User: The target is acylphosphatase from Desulfovibrio: MNTGCRCIISGIVQGVGFRYWTRDAARALHLEGWVRNLPDGTVELEAFGPEDSLRALQDLLHEGPPYSRVTKVQCVPCPPPDHSSGNLSMAGSPSSGGSARFIIRA

The starting nanobody, numbered sequentially along its chain, is: EVQLQASGGGLVQAGGSLRLSCAASRSLGSFVVMGWYRQAPGKQRELVASILKTGSTEYPDSVKGRFAISRDNAENTVYLQMNSLKPEDTAVYYCNTISLSGEMFWGQGTQVTVSS

Structure prediction before any mutation:
């Protein structure tokens, strides 16, 4: 069952490889989405995929990579991308669960 | 410290099968997810199979129905059964794990070559 979440991670989470670690973890969990730094020092992400993969990601986010210090993880459910609406910029590229669907965003 | 030792690669004709093994130096119960990746020359590394601690598995469409990931907790080993191999499956295959503490570990690559 596929669902989605949007998370804000607080702590010592910028400048410690957090975004790259999150991308690699999400890709290993077969999740789509993105991660970025916010100007306030937090990290923001959206992730979509199987429910147990999202739960595993949330658990990992509480740990973070080495040299990070995570003080808070705030996640809310969010709907997955709506493929049927036609409003999304779908390039027509077939994706079979490819790891390139989780990216670091500016 | 986790050591991952991948083995089982080799040369095989198209339509053949191989089984890759990845032996871990730690109990598999200490990992959130274990997976197999591959990288062909000039291409980016891609996930081809994953198994979560819960036992759930995921595959990209390019290998779904042909590849199967499994594990043996008593032997601390993760397997990739590859059937109906095609020349486009030629790559170096790597195993990877993410521990409960968030650390990521990679095994050495094992070459798989599928001749037409």
């Amino acid at each position: 069952m596929n669902t989605g979440c949007r998370c804000i991670i607080s702590g010592i989470v910028q400048g410690v490889g957090f975004r790259y670690w999150t991308r690699d973890a999400a890709r290993a969990l077969h999740l789509e989405g993105w991660v970025r730094n916010l100007p306030d020092g937090t990290v923001e992400l959206e992730a979509f995929g199987p429910e147990d993969s999202l739960r595993a990601l949330q658990d990992l986010l509480h740990e973070g990579p080495p040299y990070s210090r995570v003080t808070k993880v705030q996640c809310v459910p969010c709907p997955p991308p709506d493929h049927s609406s036609g409003n999304l910029s779908m390039a027509g590229s077939p994706s079979s669960g490819g790891s390139a669907r989780f990216i670091i965003r500016a | 410290e986790v050591q991952l030792q991948a083995s089982g690669g080799g040369l095989v004709q198209a339509g053949g099968s191989l089984r890759l093994s990845c032996a871990a130096s730690r109990s598999l119960g200490s990992f959130v997810v274990m997976g197999w990746y591959r990288q062909a020359p000039g291409k980016q590394r891609e996930l081809v199979a994953s198994i979560l601690k819960t036992g759930s598995t995921e595959y990209p469409d390019s290998v779904k129905g042909r590849f199967a990931i499994s594990r043996d907790n008593a032997e601390n080993t993760v397997y990739l059964q590859m059937n109906s191999l095609k020349p486009e499956d030629t790559a170096v295959y790597y195993c990877n794990t993410i521990s409960l503490s968030g650390e990521m570990f990679w095994g050495q690559g094992t070459q798989v070559t599928v001749s037409s």

All structures and outcomes here are computed predictions, and real binding may differ.

In the first trial, the binder's CDR2 gets Ser56→Thr/Glu58→Leu. Ser56 hydrogen-bonds to target Asp52, and Glu58 rests against target His30 and Pro50. Would the binder be expected to hold on more firmly?

Expert: Yes, more firmly in the prediction, so this becomes the running best. Both positions keep their partners. Binder Val32 also reaches target Ala56, while binder Leu47 touches target Ala28 and binder Ser50 hydrogen-bonds to its backbone. Leucine probably suits the two rings better than a carboxylate, though neither mutation is tested alone.

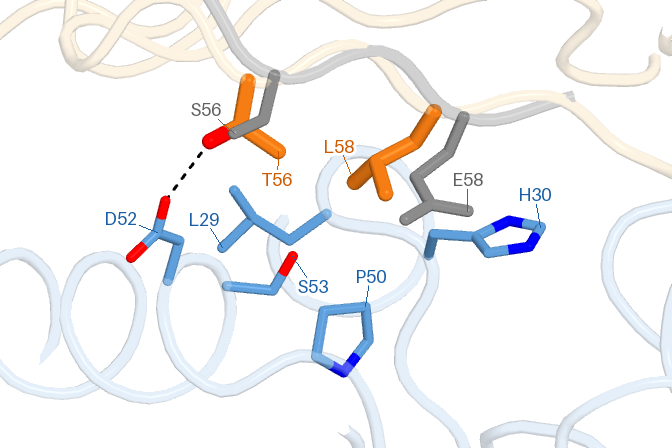
Ser56→Thr/Glu58→Leu near target His30, Pro50 and Asp52, with old side chains gray, new ones orange and target residues blue. Each close-up shows one of several predicted models, with close polar atoms joined by dashes; the description keeps to bonds found in a majority of the models.

User: Is Leu58→Arg, replacing that leucine against target His30 and Pro50, a neutral change for predicted binding?

Expert: No, it's predicted to be very detrimental. Arginine keeps Pro50 and forms a salt bridge with target Asp52, but loses His30, and the contacts just gained by binder Val32, Leu47 and Ser50 disappear. Snug packing seems to matter more here than pairing charges.

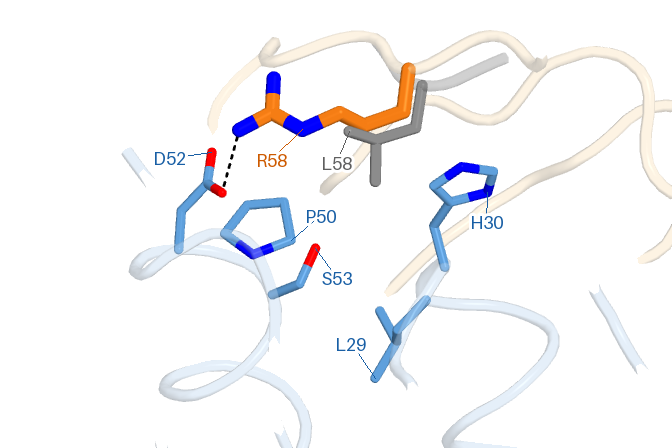
Leu58→Arg beside target His30, Pro50 and Asp52.

User: Binder Ser101, in CDR3, only grazes target Glu63 and Gly64. Evaluate Ser101→Glu: better binder, worse binder, or equivalent?

Expert: A far worse predicted binder, with no reliable placement on the target. The new carboxylate would lie near Glu63, so repulsion is a plausible cause.

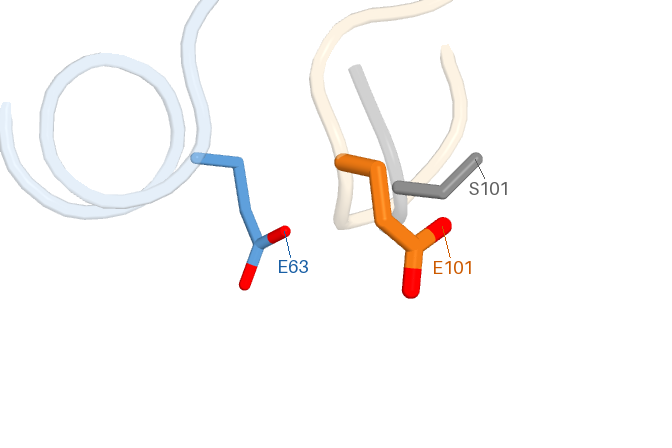
Ser101→Glu overlaid on the earlier pose, with target Glu63.

User: Would Ile98→Phe/Ser101→Arg/Gly102→Ile be a step backward? In this loop, Ile98 sits against target Ala25 and Leu60, Ser101 skims target Glu63 and Gly64, and Gly102's backbone hydrogen-bonds to target Trp21.

Expert: Yes, predicted binding worsens greatly, and the binder shifts. Phe98 trades Leu60 for target Asp24 and Ala28, Arg101 hardly reaches Glu63, and Ile102 loses the Trp21 bond. Despite new contacts elsewhere, binder Met104 comes off target Trp21, Asp24 and Ala25. The added bulk may unseat CDR3, but no single mutation can be blamed.

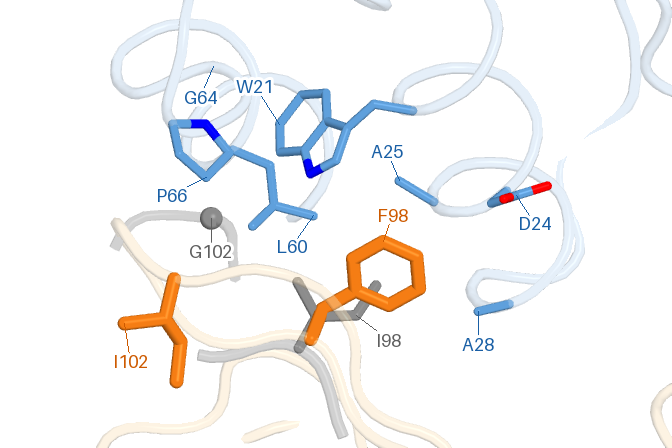
Ile98→Phe and Gly102→Ile near target Trp21, Ala25 and Leu60.

User: Binder Thr56 hydrogen-bonds to target Asp52, and Leu58 lies on target His30 and Pro50. I'm worried Thr56→Glu/Leu58→Phe might wreck binding. Should I be?

Expert: Yes, binding is predicted to worsen. Phe58 keeps both partners, but Glu56 puts a negative charge beside Asp52. Binder Thr54 also loses its hydrogen bond to Asp52, and binder Val32 leaves target Ala56. Repulsion is the likelier culprit, though phenylalanine may contribute.

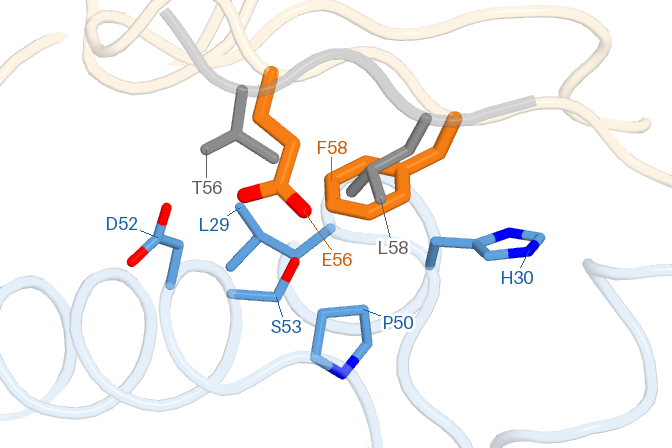
Thr56→Glu/Leu58→Phe beside target His30, Pro50 and Asp52.

User: Binder Gly102 bonds to target Trp21 through its backbone. Does Gly102→Asp improve the modelled fit?

Expert: No, predicted binding worsens sharply, and no convincing complex forms. The loop may need glycine's small size or flexibility to approach Trp21, and aspartate also brings negative charge toward target Glu63.

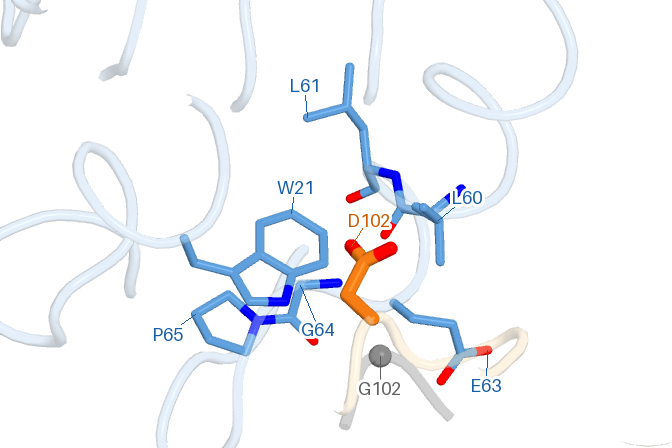
Gly102→Asp overlaid on the earlier pose, near target Trp21, Glu63 and Gly64.

User: In CDR1, binder Val32 touches target Ala56 and Leu60. With Val32→Ile, would the predicted grip be firmer?

Expert: No, much less firm: the model finds no dependable binding position. That is a big effect for one added carbon. Extra bulk on a stiff, branched side chain may fit poorly against this helix, but the contacts don't settle it.

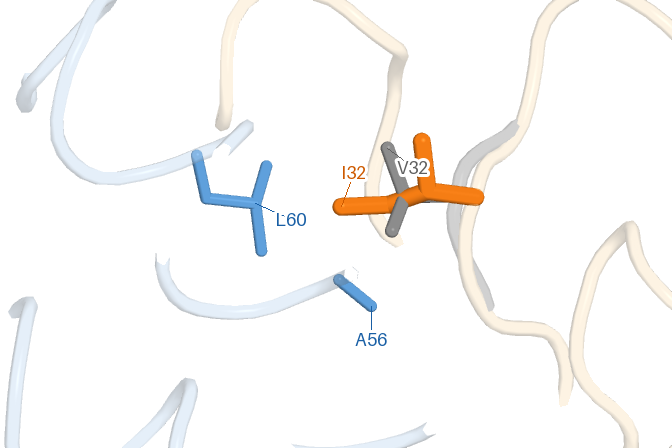
Val32→Ile overlaid on the earlier pose, with target Ala56 and Leu60.

User: Binder Leu52, in CDR2, nestles against target Leu29 and Asp52. Is Leu52→Asn neutral?

Expert: No, it's predicted to be highly detrimental, leaving the binder's placement uncertain. Asparagine is similar in size but polar, so it probably cannot replace the hydrophobic contact with Leu29.

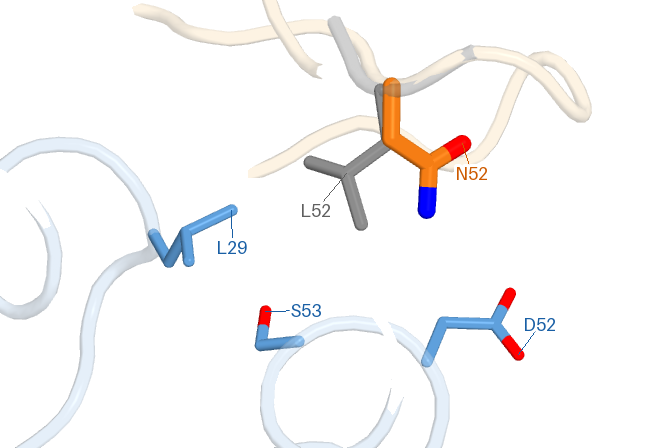
Leu52→Asn overlaid on the earlier pose, with target Leu29 and Asp52.

User: Binder Val33 and Leu52 both contact target Leu29, with Leu52 also against target Asp52, while binder Glu103 brushes target Pro66. Is Val33→Pro/Leu52→Pro/Glu103→Ile better, worse or equivalent?

Expert: Far worse in the prediction, with no trustworthy pose. Proline restricts the backbone and removes a hydrogen-bond donor, so two could distort the surface covering Leu29. The mutations' separate effects are unknown.

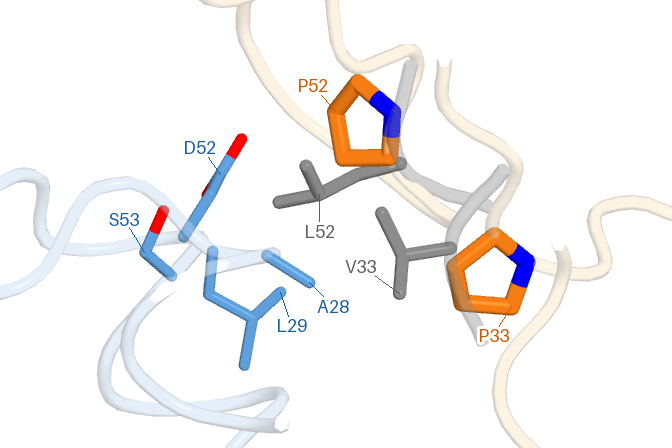
Val33→Pro and Leu52→Pro overlaid on the earlier pose, near target Ala28, Leu29 and Asp52.

User: Would Glu103→Arg be a step backward? That CDR3 glutamate makes only glancing contact with target Pro66.

Expert: No, it's a predicted step forward and becomes the running best. Arg103 has no lasting target contact, though binder Thr54 gains packing against target Asp52. The contacts explain little, but reversing the charge may suit a surface carrying Asp24, Asp59 and Glu63.

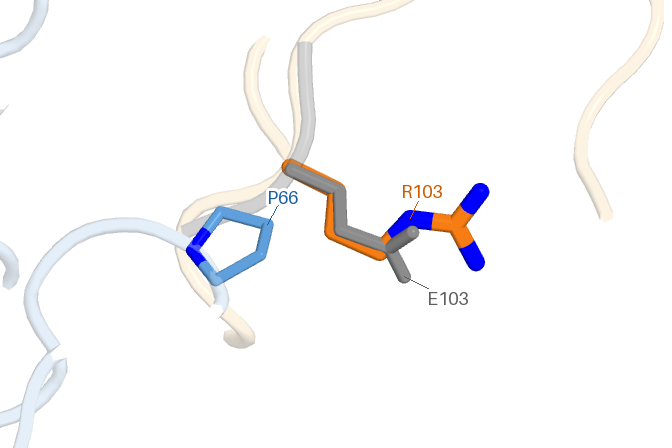
Glu103→Arg with target Pro66.

User: Binder Thr56 hydrogen-bonds to target Asp52. Should I worry that Thr56→Tyr might wreck binding?

Expert: Yes, binding is predicted to worsen severely. The ring lies against target Pro50 and Asp52, but the hydrogen bond goes, and binder Thr54 loses both its bond and its packing with Asp52. That aspartate apparently favors short side chains that hold a hydroxyl close.

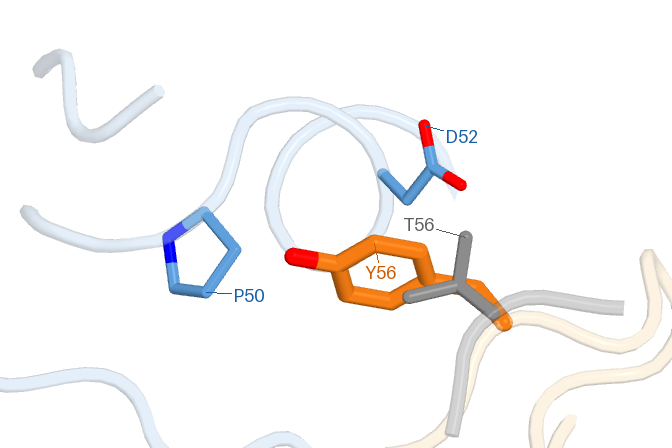
Thr56→Tyr beside target Pro50 and Asp52.

User: Binder Val32 still rests on target Ala56 and Leu60. Does Val32→Gln improve complementarity?

Expert: Yes, predicted binding improves, giving a new running best. Gln32 touches the same two residues, so the contacts alone don't explain the gain. Unlike isoleucine, glutamine is unbranched near the backbone and may bend along the helix, offering it a polar tip.

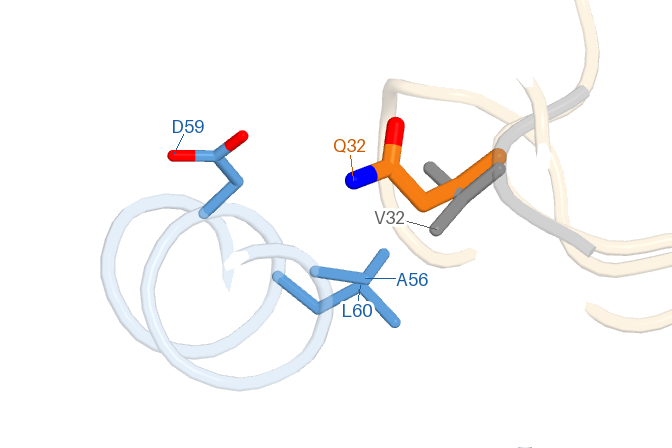
Val32→Gln beside target Ala56, Asp59 and Leu60.

User: In CDR3, Ser99 grazes target Leu60, Ser101 grazes target Glu63 and Gly64, and Met104 covers target Trp21, Asp24 and Ala25. Would Ser99→Thr/Ser101→Asn/Met104→Phe be expected to hold more firmly?

Expert: Yes, more firmly in the prediction, and all three join the running best. Thr99 and Asn101 remain peripheral, and Phe104 keeps methionine's partners. An aromatic ring may pack better beside Trp21, but this trial cannot assign the credit.

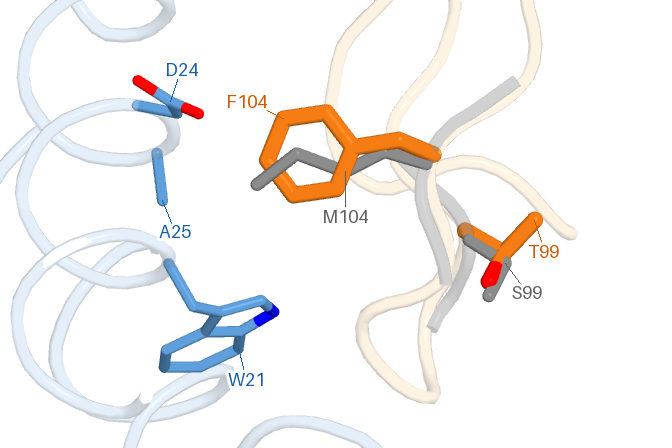
Ser99→Thr and Met104→Phe, with target Trp21, Asp24 and Ala25.

User: Is Ser50→Val/Leu58→Tyr/Gly102→Gln neutral? Binder Ser50 hydrogen-bonds to target Ala28's backbone, Leu58 contacts target His30 and Pro50, and Gly102's backbone bonds to target Trp21.

Expert: No, it's predicted to be very detrimental, and the binder finds no reliable seat. Valine cannot make serine's side-chain hydrogen bond, and the other two add bulk. Any could be responsible, though replacing Gly102 alone has already proved costly in the model.

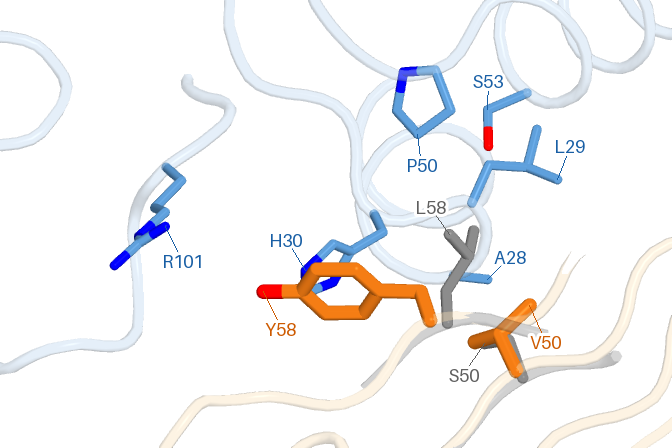
Ser50→Val and Leu58→Tyr overlaid on the earlier pose, near target Ala28, His30 and Pro50.

User: Binder Asn101 only skims target Glu63 and Gly64. Evaluate Asn101→Thr: better, worse or equivalent?

Expert: About equivalent in the prediction, so Asn101 stays. Threonine makes the same light contacts, although binder Gln32 loses a hydrogen bond it has to target Ala56's backbone in the running best. Position 101 seems to tolerate small, uncharged polar residues.

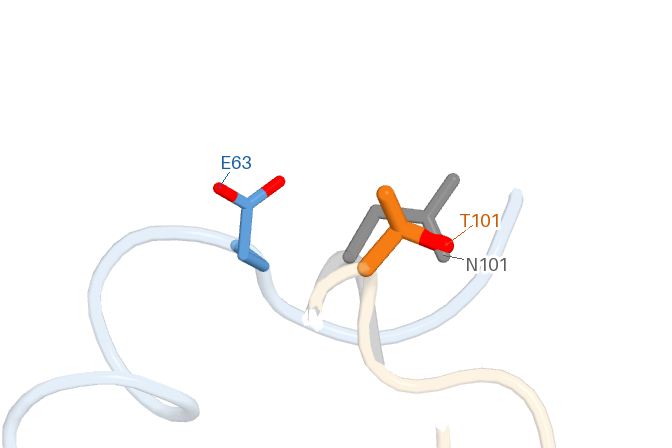
Asn101→Thr with target Glu63.

User: Would Gln32→Tyr/Thr54→Tyr/Phe104→Glu be a step backward? Binder Gln32 bonds to target Ala56 and touches Leu60, Thr54 bonds to target Asp52, and Phe104 lies over target Trp21, Asp24 and Ala25.

Expert: Yes, predicted binding worsens drastically, with no credible complex. The tyrosines may crowd two hydrogen-bonding sites, while Glu104 would replace a hydrophobic ring with a negative charge near Asp24. Their shares can't be separated.

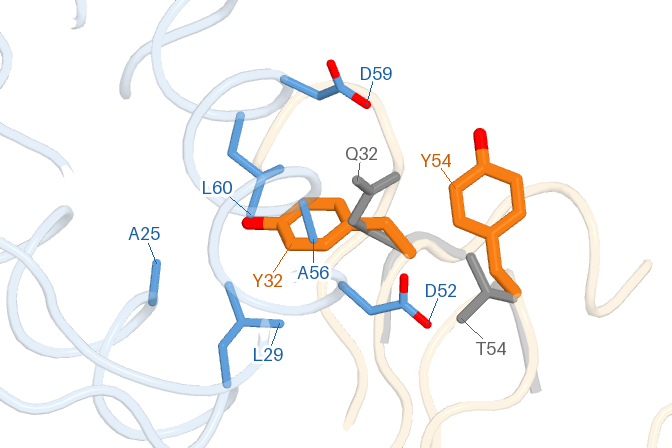
Gln32→Tyr and Thr54→Tyr overlaid on the earlier pose, near target Asp52, Ala56 and Leu60.

User: Binder Ile98 sits against target Ala25 and Leu60. I'm worried Ile98→Lys might wreck binding. Should I be?

Expert: Yes, binding is predicted to be far worse, and the pose becomes uncertain. Lysine would probably bury a charge between nonpolar residues that cannot offset it.

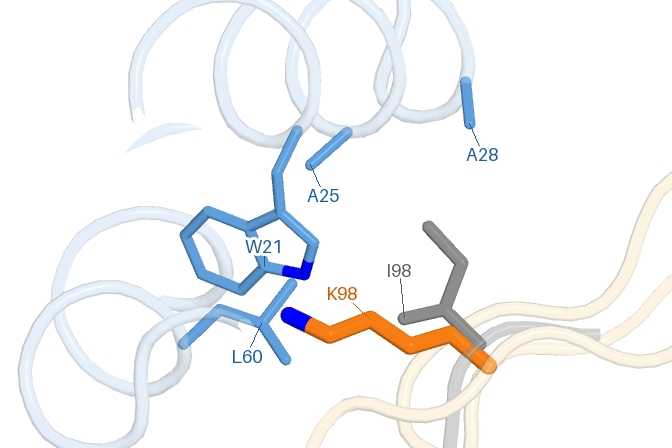
Ile98→Lys overlaid on the earlier pose, with target Trp21, Ala25 and Leu60.

User: Binder Val33 and Leu52 meet target Leu29, Leu52 also touches target Asp52, and binder Ser50 bonds to target Ala28's backbone. Does Val33→Asn/Ser50→Ile/Leu52→Ile improve the fit?

Expert: No, predicted binding worsens greatly, with no well-defined placement. Together they add polarity beside Leu29, remove the hydroxyl that reaches Ala28 and reshape a hydrophobic contact. Each might hurt, but none is isolated.

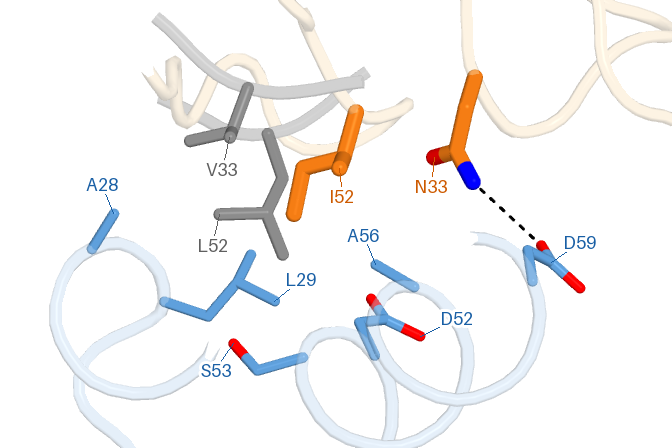
Val33→Asn and Leu52→Ile near target Ala28, Leu29 and Asp52.

User: Which design comes out best overall?

Expert: The one carrying Val32→Gln/Ser56→Thr/Glu58→Leu/Ser99→Thr/Ser101→Asn/Glu103→Arg/Met104→Phe. It is predicted to bind far better than the start, with a confidently modelled interface.

Its sequence is: EVQLQASGGGLVQAGGSLRLSCAASRSLGSFQVMGWYRQAPGKQRELVASILKTGTTLYPDSVKGRFAISRDNAENTVYLQMNSLKPEDTAVYYCNTITLNGRFFWGQGTQVTVSS

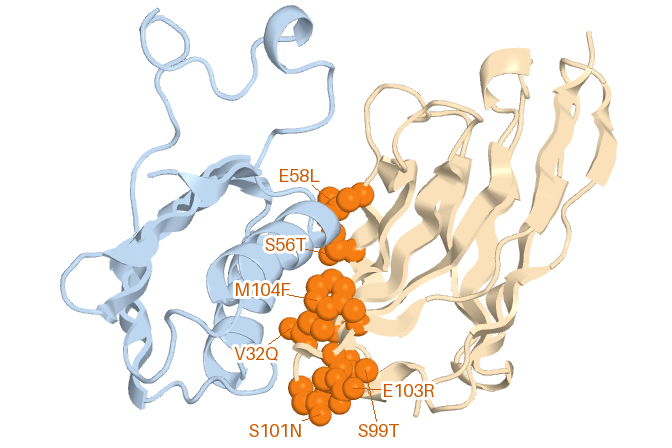
The final complex, with the target pale blue, the binder pale orange and side chains that differ from the start as orange spheres.

User: What does this target want from a binder?

Expert: The predictions favor close hydrophobic packing on its helices and the neighboring loop. Binder Val33 and Leu52 cover target Leu29, Ile98 meets target Ala25 and Leu60, Phe104 lies against target Trp21, and Leu58 rests on target His30 and Pro50. Framework Leu47 adds contact with target Ala28.

Around that core, they favor uncharged hydrogen-bonding groups: binder Thr54 and Thr56 for target Asp52, Ser50 for target Ala28's backbone, and flexible Gln32 for target Ala56's backbone. The backbones of binder Tyr59 and Gly102 bond to target His30 and Trp21, respectively, and glycine looks worth keeping. At the rim, small neutral residues suit binder position 101, and arginine is preferred to glutamate at 103.

They disfavor negative charge near target Asp52 or Glu63. On the binder, they also disfavor charge at 58 or 98, a polar residue at 52, a large ring at 56 and isoleucine at 32. A new salt bridge or extra packing is not expected to pay if it displaces the contacts around it.